Target, prefoldin subunit 6 from Oikopleura dioica: MVANDYQYILQNMQKELEVQAEKVGNLTKERDNAGKQIGAIEAQLSETKVVLDELEIVGEDATIYKLLGPVLVKQDKELALQTINNRKSHMETELKRCSQTVNDVGKKITKEQDNLRDLHMKSQHVKQALMGAPQQ

Starting minibinder: SEEEEERIVRALERLFRENLSPEDLEEIKRAIEEGGTLLGIIRGKNVQFKADAPNLSRRLREILRDIARRVNEEFAQ

The two are predicted to dock like this:
């Protein structure tokens, strides 16, 4: 093979390296976004657990109200607990779904990083072959 | 007592009208409709608001806390 043959191969490999690097970058953004969503859900769950703990200790010596416009209306304790527990359960389900997404994308990132490393190693071999190749 | 609780409720409702605009009340309504919960708990003379409403702004949470604090101070005696 002559130097021009190696230069052509190397140019194509460099284009492929750019495409592969962009793929890894896009997957990394996807994982980061899912991670931010997990953090937001966990913060919301923390608030919900505090409210449930506070309501658990509400006895007959306390009255629960909800705000309806500028007016306070008495609220049934059992209905309030049911509403908040339903919301907690929904958030727990969504958290599981997002955690699975982070895991699945993480596996794809590892695979694509390995592919990128292999391509980079091959391009270094071609560069060394280019340095020893005849000009014709 | 029931009479004292009614005075506390009226004081809270007065402060809501004075410190929450119609736009603020609509924002609270939307936060609750989007799956949130906003509760007032009155035990004797003590008032607390508990919000499990992710779409309720920090500003509105602070206004509600301040309203509860002001009522608690008014009725502490």
């Amino acid at each position: 093979m002559v130097a021009n043959d190696y230069q052509y191969i190397l140019q194509n490999m460099q284009k492929e390296l750019e495409v592969q690097a962009e793929k890894v970058g896009n997957l990394t953004k996807e994982r980061d976004n899912a991670g931010k969503q997990i953090g937001a859900i966990e913060a919301q769950l923390s608030e919900t657990k505090v409210v449930l703990d506070e309501l658990e200790i509400v006895g007959e010596d306390a009255t629960i109200y909800k705000l309806l416009g500028p007016v306070l209306v008495k609220q049934d304790k059992e209905l309030a607990l049911q509403t908040i527990n339903n919301r907690k359960s929904h958030m727990e389900t969504e958290l599981k779904r997002c955690s699975q997404t982070v895991n699945d994308v993480g596996k794809k990132i590892t695979k694509e990083q390995d592919n990128l490393r292999d391509l980079h190693m091959k391009s270094q071999h071609v560069k060394q072959a280019l340095m020893g190749a005849p000009q014709q | 007592s029931e009479e004292e609780e009614e005075r506390i409720v009226r004081a809270l409702e007065r402060l809501f009208r004075e410190n929450l605009s119609p736009e603020d009340l609509e924002e609270i309504k939307r936060a609750i409709e989007e799956g949130g919960t906003l509760l007032g708990i009155i035990r004797g003379k003590n008032v607390q608001f508990k919000a499990d409403a992710p779409n309720l702004s920090r500003r509105l949470r602070e206004i509600l806390r301040d309203i509860a604090r002001r009522v608690n101070e008014e009725f502490a005696q």

The site combines a strand region of the target, roughly Thr63 to Lys74, with neighbouring helices. The binder's first strand pairs with target Thr63 and Tyr65, its first two helices cover target Leu67, Pro70 and Leu72, and its second strand faces the target's helices. All structures and binding changes here are computed, not measured. Every substitution is in the binder, and each trial starts from the parent, the best design so far.

Trial 1. What does L25I/I42T/R61H do? Binder Leu25 rests on target Gly69 and Pro70, Ile42 pairs with target Thr63 and packs on Tyr65, and Arg61 forms a salt bridge with target Glu47.

Result: Predicted binding is weaker. Thr42 keeps its contacts, but Ile25 only grazes the target, and the salt bridges from binder positions 61 and 43 disappear. Lost packing and charge pairing may both contribute.

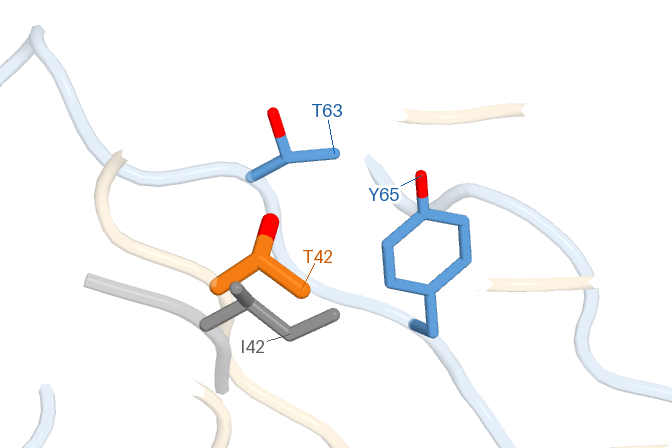
I42T beside target Thr63 and Tyr65, with the old side chain gray, the new one orange and target residues blue. Dashes in these pictures mark polar contacts in a single prediction; the discussion ignores those that don't recur across predictions.

Trial 2. How does E13N/L39I/P54Y fare? Binder Glu13 touches target Val71 and hydrogen-bonds to the Leu72 backbone. Leu39 sits against target Leu55, Ile64 and Lys66, and Pro54 against target Gln44 and Arg87.

Result: The predicted loss is large, with no reliable placement of the binder. Shorter Asn13 may miss its hydrogen bond, and isoleucine's early branch may fit poorly.

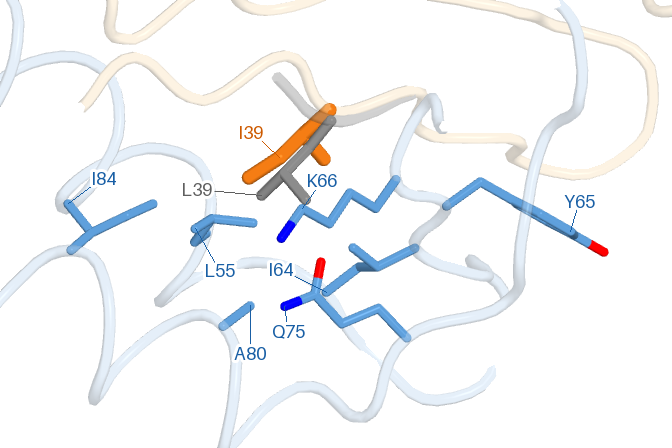
L39I near target Leu55, Ile64 and Lys66.

Trial 3. What about E5Y/K50H? Binder Glu5 hydrogen-bonds to target Thr63 and Tyr65, while Lys50 pairs with target Glu54.

Result: The predicted effect is strongly negative, and the pose is uncertain. Trading two flexible, charged side chains for rings probably disrupts both polar attachments.

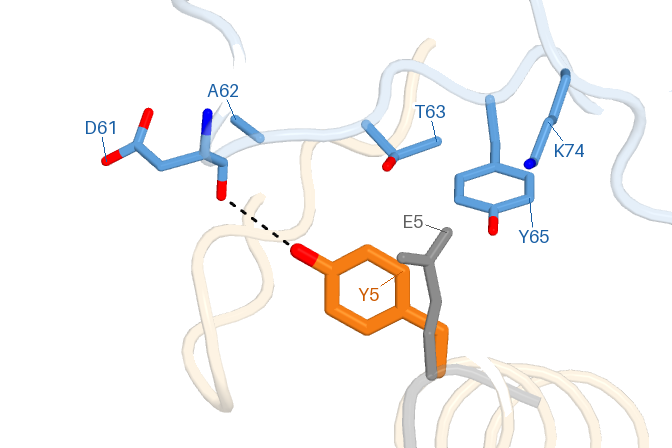
E5Y near target Thr63 and Tyr65.

Trial 4. What follows from E5D/R43Y/D52E? Besides Glu5, this alters binder Arg43, which pairs with target Asp61 and touches Ala62, and Asp52, which hydrogen-bonds to target Thr48, touches Val51 and pairs with Arg87.

Result: There is a predicted loss. Asp5 keeps target Thr63 but seems too short to reach Tyr65. Tyr43 trades its salt bridge for contacts with target Glu54 and Val58, and Glu52 keeps its polar partners but leaves target Val51.

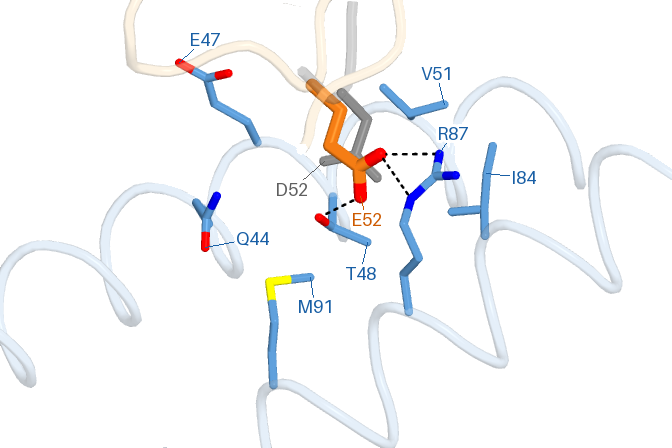
D52E near target Thr48, Val51 and Arg87.

Trial 5. How does I41V/I42Y/D52G compare? Binder Ile41 packs on target Val58, Ile42 on target Tyr65, and Asp52 links target Thr48 and Arg87.

Result: Predicted binding is far weaker, and no dependable complex emerges. Glycine has no side chain to make aspartate's bonds, and tyrosine may crowd the paired strands.

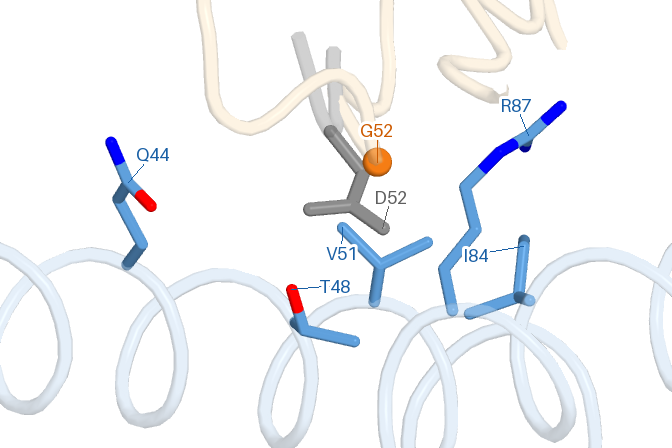
D52G near target Thr48 and Arg87.

Trial 6. What does E5M/R43K do to the contacts of binder Glu5 with target Thr63 and Tyr65, and of Arg43 with target Asp61?

Result: The predicted effect is negative. Met5 packs on target Tyr65 without hydrogen bonds, and Lys43, though still positive, touches target Asp61 without a salt bridge. Fewer polar links may explain the decline.

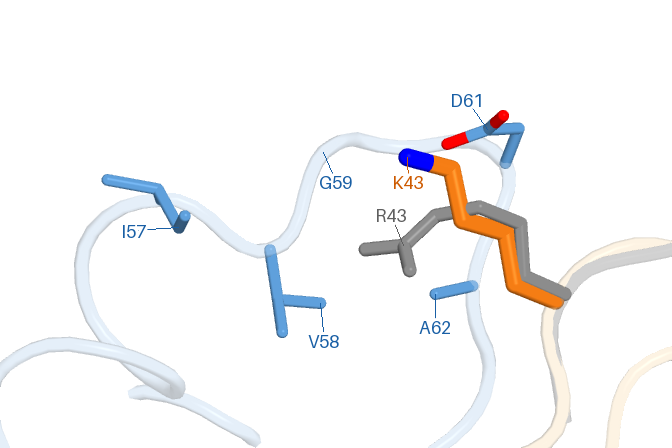
R43K near target Asp61 and Ala62.

Trial 7. What about E5N/G35H/I41F? Binder Glu5 bonds to target Thr63 and Tyr65, the Gly35 backbone to target Arg87, and Ile41 touches target Val58.

Result: Predicted binding weakens. Phe41 adds target Glu54, Leu55 and Ile64, but Asn5 loses target Tyr65, His35 loses the hydrogen bond, and binder Lys50 loses its salt bridge. The extra packing apparently cannot compensate.

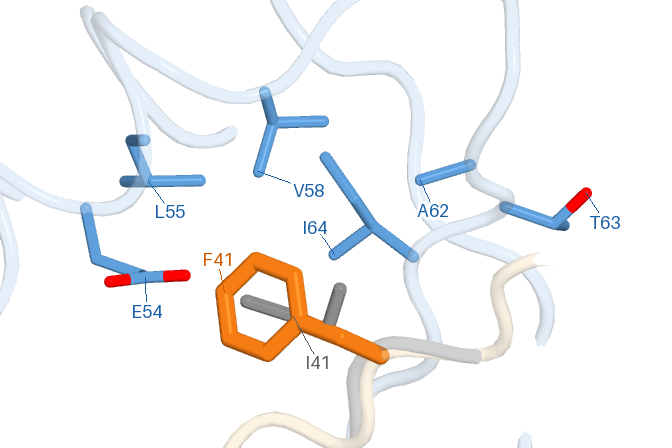
I41F among target Glu54, Leu55, Val58 and Ile64.

Trial 8. How does I42W/D52E fare, with binder Ile42 lying on target Tyr65 and Asp52 joining target Thr48 and Arg87?

Result: A large predicted loss leaves the pose unresolved. Glu52 still allowed a pose in trial 4, so suspicion falls on bulky tryptophan.

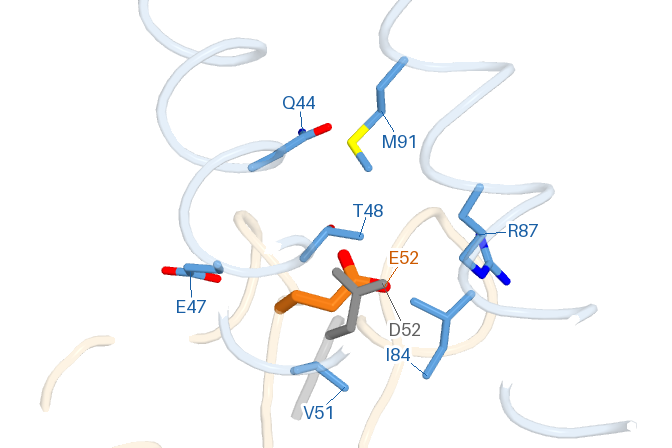
D52E beside target Thr48 and Arg87.

Trial 9. What does I42D/D52Q do at those same contacts with target Tyr65, Thr48 and Arg87?

Result: Predicted binding is much weaker, with no trustworthy pose. Aspartate is a poor strand former and packs poorly on rings, while neutral glutamine cannot form a salt bridge. Either could be responsible.

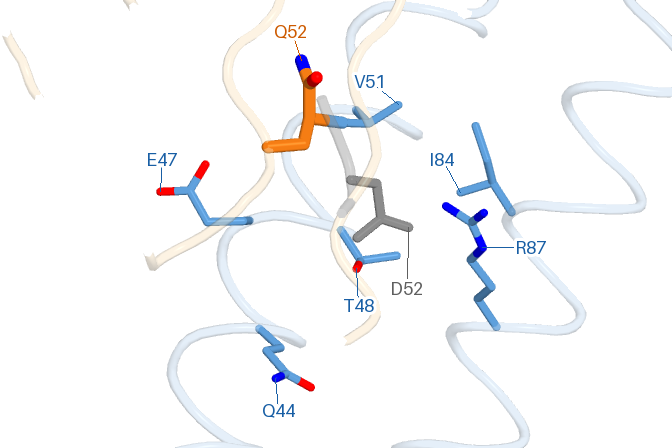
D52Q near target Thr48 and Arg87.

Trial 10. What follows from F16V/L39M/R43K? Binder Phe16 covers target Leu67, Pro70 and Leu72, Leu39 meets target Leu55, Ile64 and Lys66, and Arg43 pairs with target Asp61.

Result: Predicted binding is essentially unchanged, and the parent stays. Val16 leaves target Leu72, which binder Glu13 now packs against. Flexible Met39 exchanges target Lys66 for Ile84. Lys43 again lacks the salt bridge, suggesting that it is dispensable and that Met5 mattered more in trial 6.

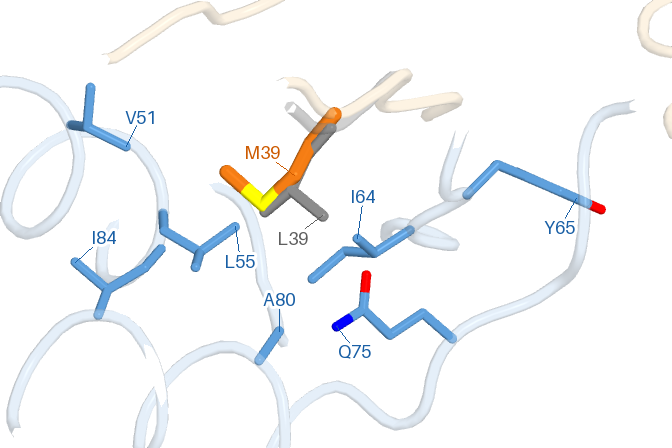
L39M among target Leu55, Ile64 and Ile84.

Trial 11. What about V9L/L38P/I42P? Binder Val9 touches target Tyr65 and Leu72, Leu38 touches target Leu67, and the Ile42 backbone pairs with target Thr63.

Result: The predicted effect is severely negative, and the binder's placement is uncertain. Proline lacks a backbone NH, so two in one strand probably break the pairing.

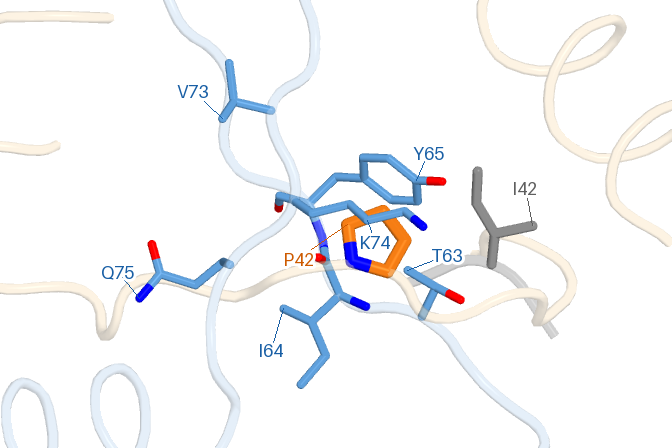
I42P overlaid on the parent's pose, near target Thr63 and Tyr65.

Trial 12. How does L25E/I41W/Q48Y compare? Binder Leu25 meets target Gly69 and Pro70, Ile41 meets target Val58, and Gln48 has no stable partner.

Result: Predicted binding falls sharply, without a credible pose. Glutamate brings charge to a nonpolar contact, and tryptophan may be too large.

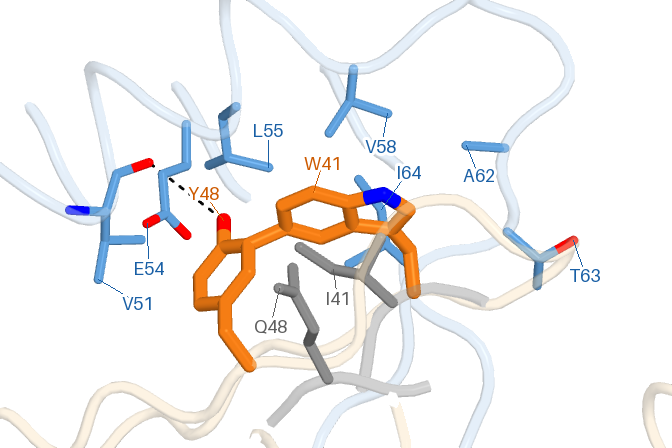
I41W and Q48Y, shown with target Glu54, Leu55 and Val58.

Trial 13. What does F16K/L39F/G44V do? Binder Phe16 covers target Leu67, Pro70 and Leu72, Leu39 nestles by target Leu55 and Ile64, and Gly44 brushes target Asp61.

Result: The predicted loss is large, and no clear pose forms. Lysine may bury a charge, phenylalanine may overfill its space, and valine may strain the loop.

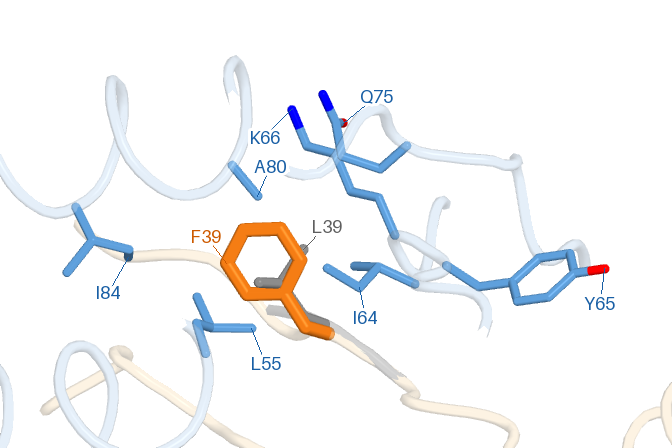
L39F among target Leu55, Ile64 and Lys66.

Trial 14. How does I42V/D52F/R61Y fare? Binder Ile42 lies on target Tyr65, while Asp52 and Arg61 pair with target Arg87 and Glu47, respectively.

Result: The predicted effect is negative. Val42 preserves its contacts, and Phe52 spreads across the target's helices, reaching Ile84 and Met91. However, binder positions 43, 52 and 61 lose their salt bridges, which broader packing seemingly fails to offset.

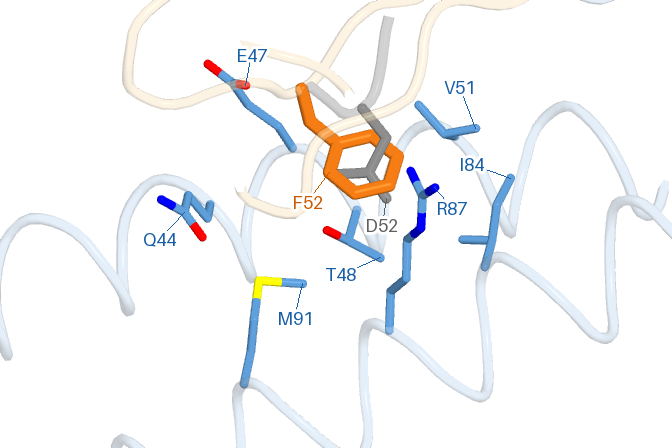
D52F near target Thr48, Ile84, Arg87 and Met91.

Trial 15. What about L12Y/E13Y/R43M? Binder Leu12 touches target Leu72, Glu13 bonds to that residue's backbone, and Arg43 pairs with target Asp61.

Result: Predicted binding is far weaker, with the pose undetermined. Adjacent tyrosines may crowd the target strand and sacrifice glutamate's hydrogen bond.

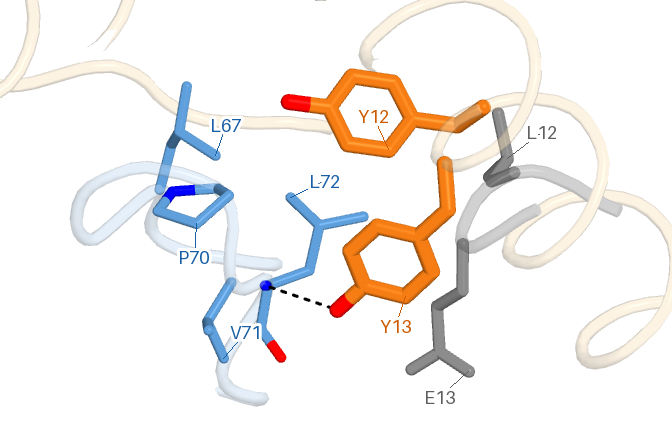
L12Y and E13Y near target Val71 and Leu72.

Trial 16. What follows from G40V/F49W? Binder Gly40 pairs with the backbone of target Tyr65, and Phe49 makes no lasting target contact.

Result: There is a predicted gain, and this design becomes the parent. Val40 keeps the pairing and adds packing on target Leu72. Binder Ile32 gains target Leu68, while Gly35 and Pro54 lose their contacts. Valine favors strands and plausibly fills a gap, but Trp49, though without a steady target contact, could help from within the binder.

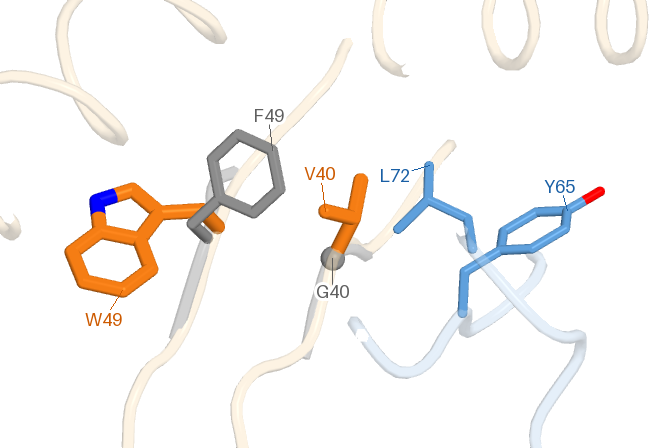
G40V and F49W with target Tyr65 and Leu72.

Trial 17. What does F16L/I32R/R43E do? Binder Phe16 covers target Leu67, Pro70 and Leu72, Ile32 touches target Leu68, and Arg43 pairs with target Asp61.

Result: The predicted effect is neutral, so the parent stays. Leu16 keeps target Leu67 and Pro70, Arg32 scarcely reaches the target, and Glu43 hydrogen-bonds to the backbone of target Gly59. Position 43 seems able to accommodate even charge reversal.

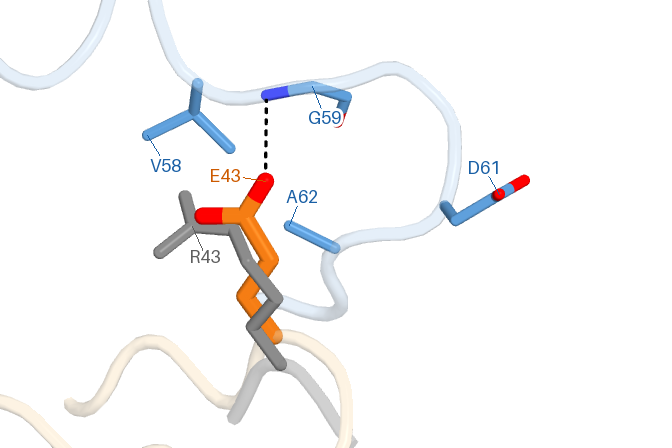
R43E near target Gly59, Asp61 and Ala62.

Trial 18. How does L12F/I28Q compare? Binder Leu12 touches target Leu72, while Ile28 now only skims target Leu67 and Gly69.

Result: Predicted binding holds level, and neither substitution is kept. Phe12 adds target Leu67, and Gln28 bonds to the backbone of target Gly69. Binder Phe16 loses target Leu72 and Leu25 loses target Pro70, so the changes may cancel.

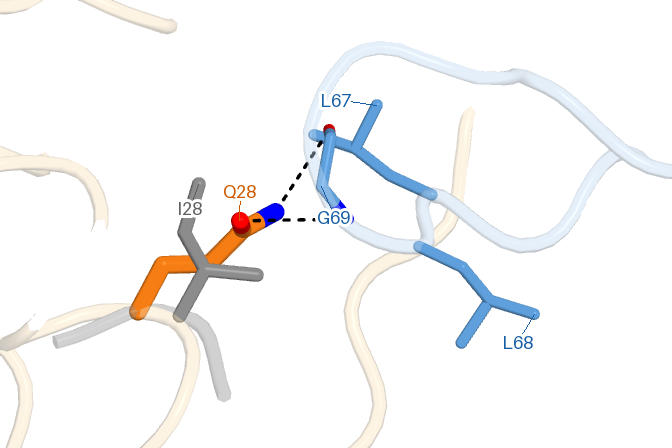
I28Q near target Leu67 and Gly69.

Trial 19. What about F16L/N19Q/L38I? Binder Phe16 covers target Leu67, Pro70 and Leu72, Asn19 has no steady partner, and Leu38 pairs with and packs on target Leu67.

Result: Predicted binding is stronger, and all three substitutions carry forward. Leu16 releases target Leu72, which binder Glu13 and Trp49 now pack against, and Val40 gains target Tyr65. Ile38 keeps its contacts, and Gln19 makes no steady ones. Repacking and isoleucine's strand preference may help, although no substitution is tested alone.

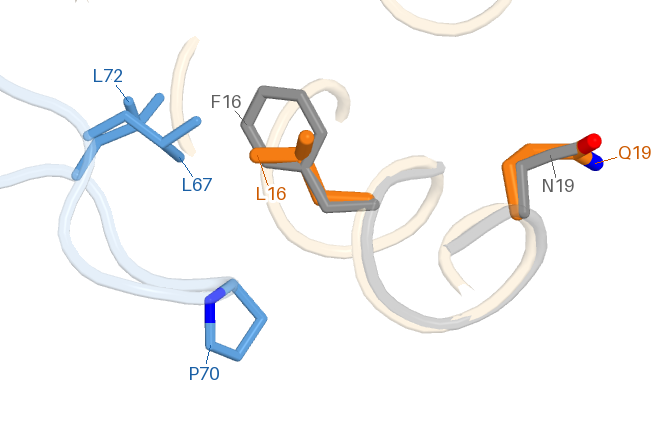
F16L and N19Q with target Leu67, Pro70 and Leu72.

The best design carries F16L/N19Q/L38I/G40V/F49W, and its predicted binding is far stronger than the start's, with a confidently modelled interface: SEEEEERIVRALERLLREQLSPEDLEEIKRAIEEGGTILVIIRGKNVQWKADAPNLSRRLREILRDIARRVNEEFAQ

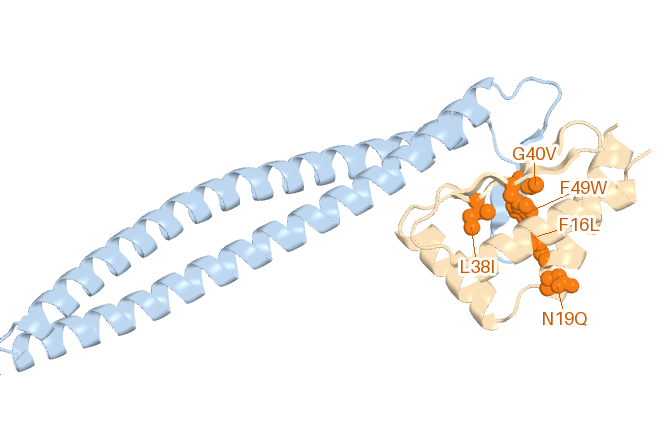
The final complex, target pale blue and binder pale orange, with changed side chains as orange spheres.

The predictions favor a binder strand that pairs with target Thr63, Tyr65 and Leu67 through branched, nonpolar Ile38, Val40 and Ile42. Between these, binder Leu39 and Ile41 meet target Leu55, Ile64 and Val58. Around target Leu67, Pro70 and Leu72, they favor hydrophobic cover from binder Val9, Leu12, Leu16, Leu25 and Trp49, with some latitude in size at 12 and 16.

They also favor keeping the polar attachments: binder Glu5 to target Thr63 and Tyr65, Glu13 to the target's Leu72 backbone, Lys50 to target Glu54, and Asp52 to target Thr48 and Arg87. Binder position 43 appears more forgiving. Since substitutions always come in groups, individual blame is an inference, but the predictions argue against proline in the pairing strand, aromatic rings at 39, 41 or 42, charge at 16, 25 or 42, and trading these polar attachments for bulk.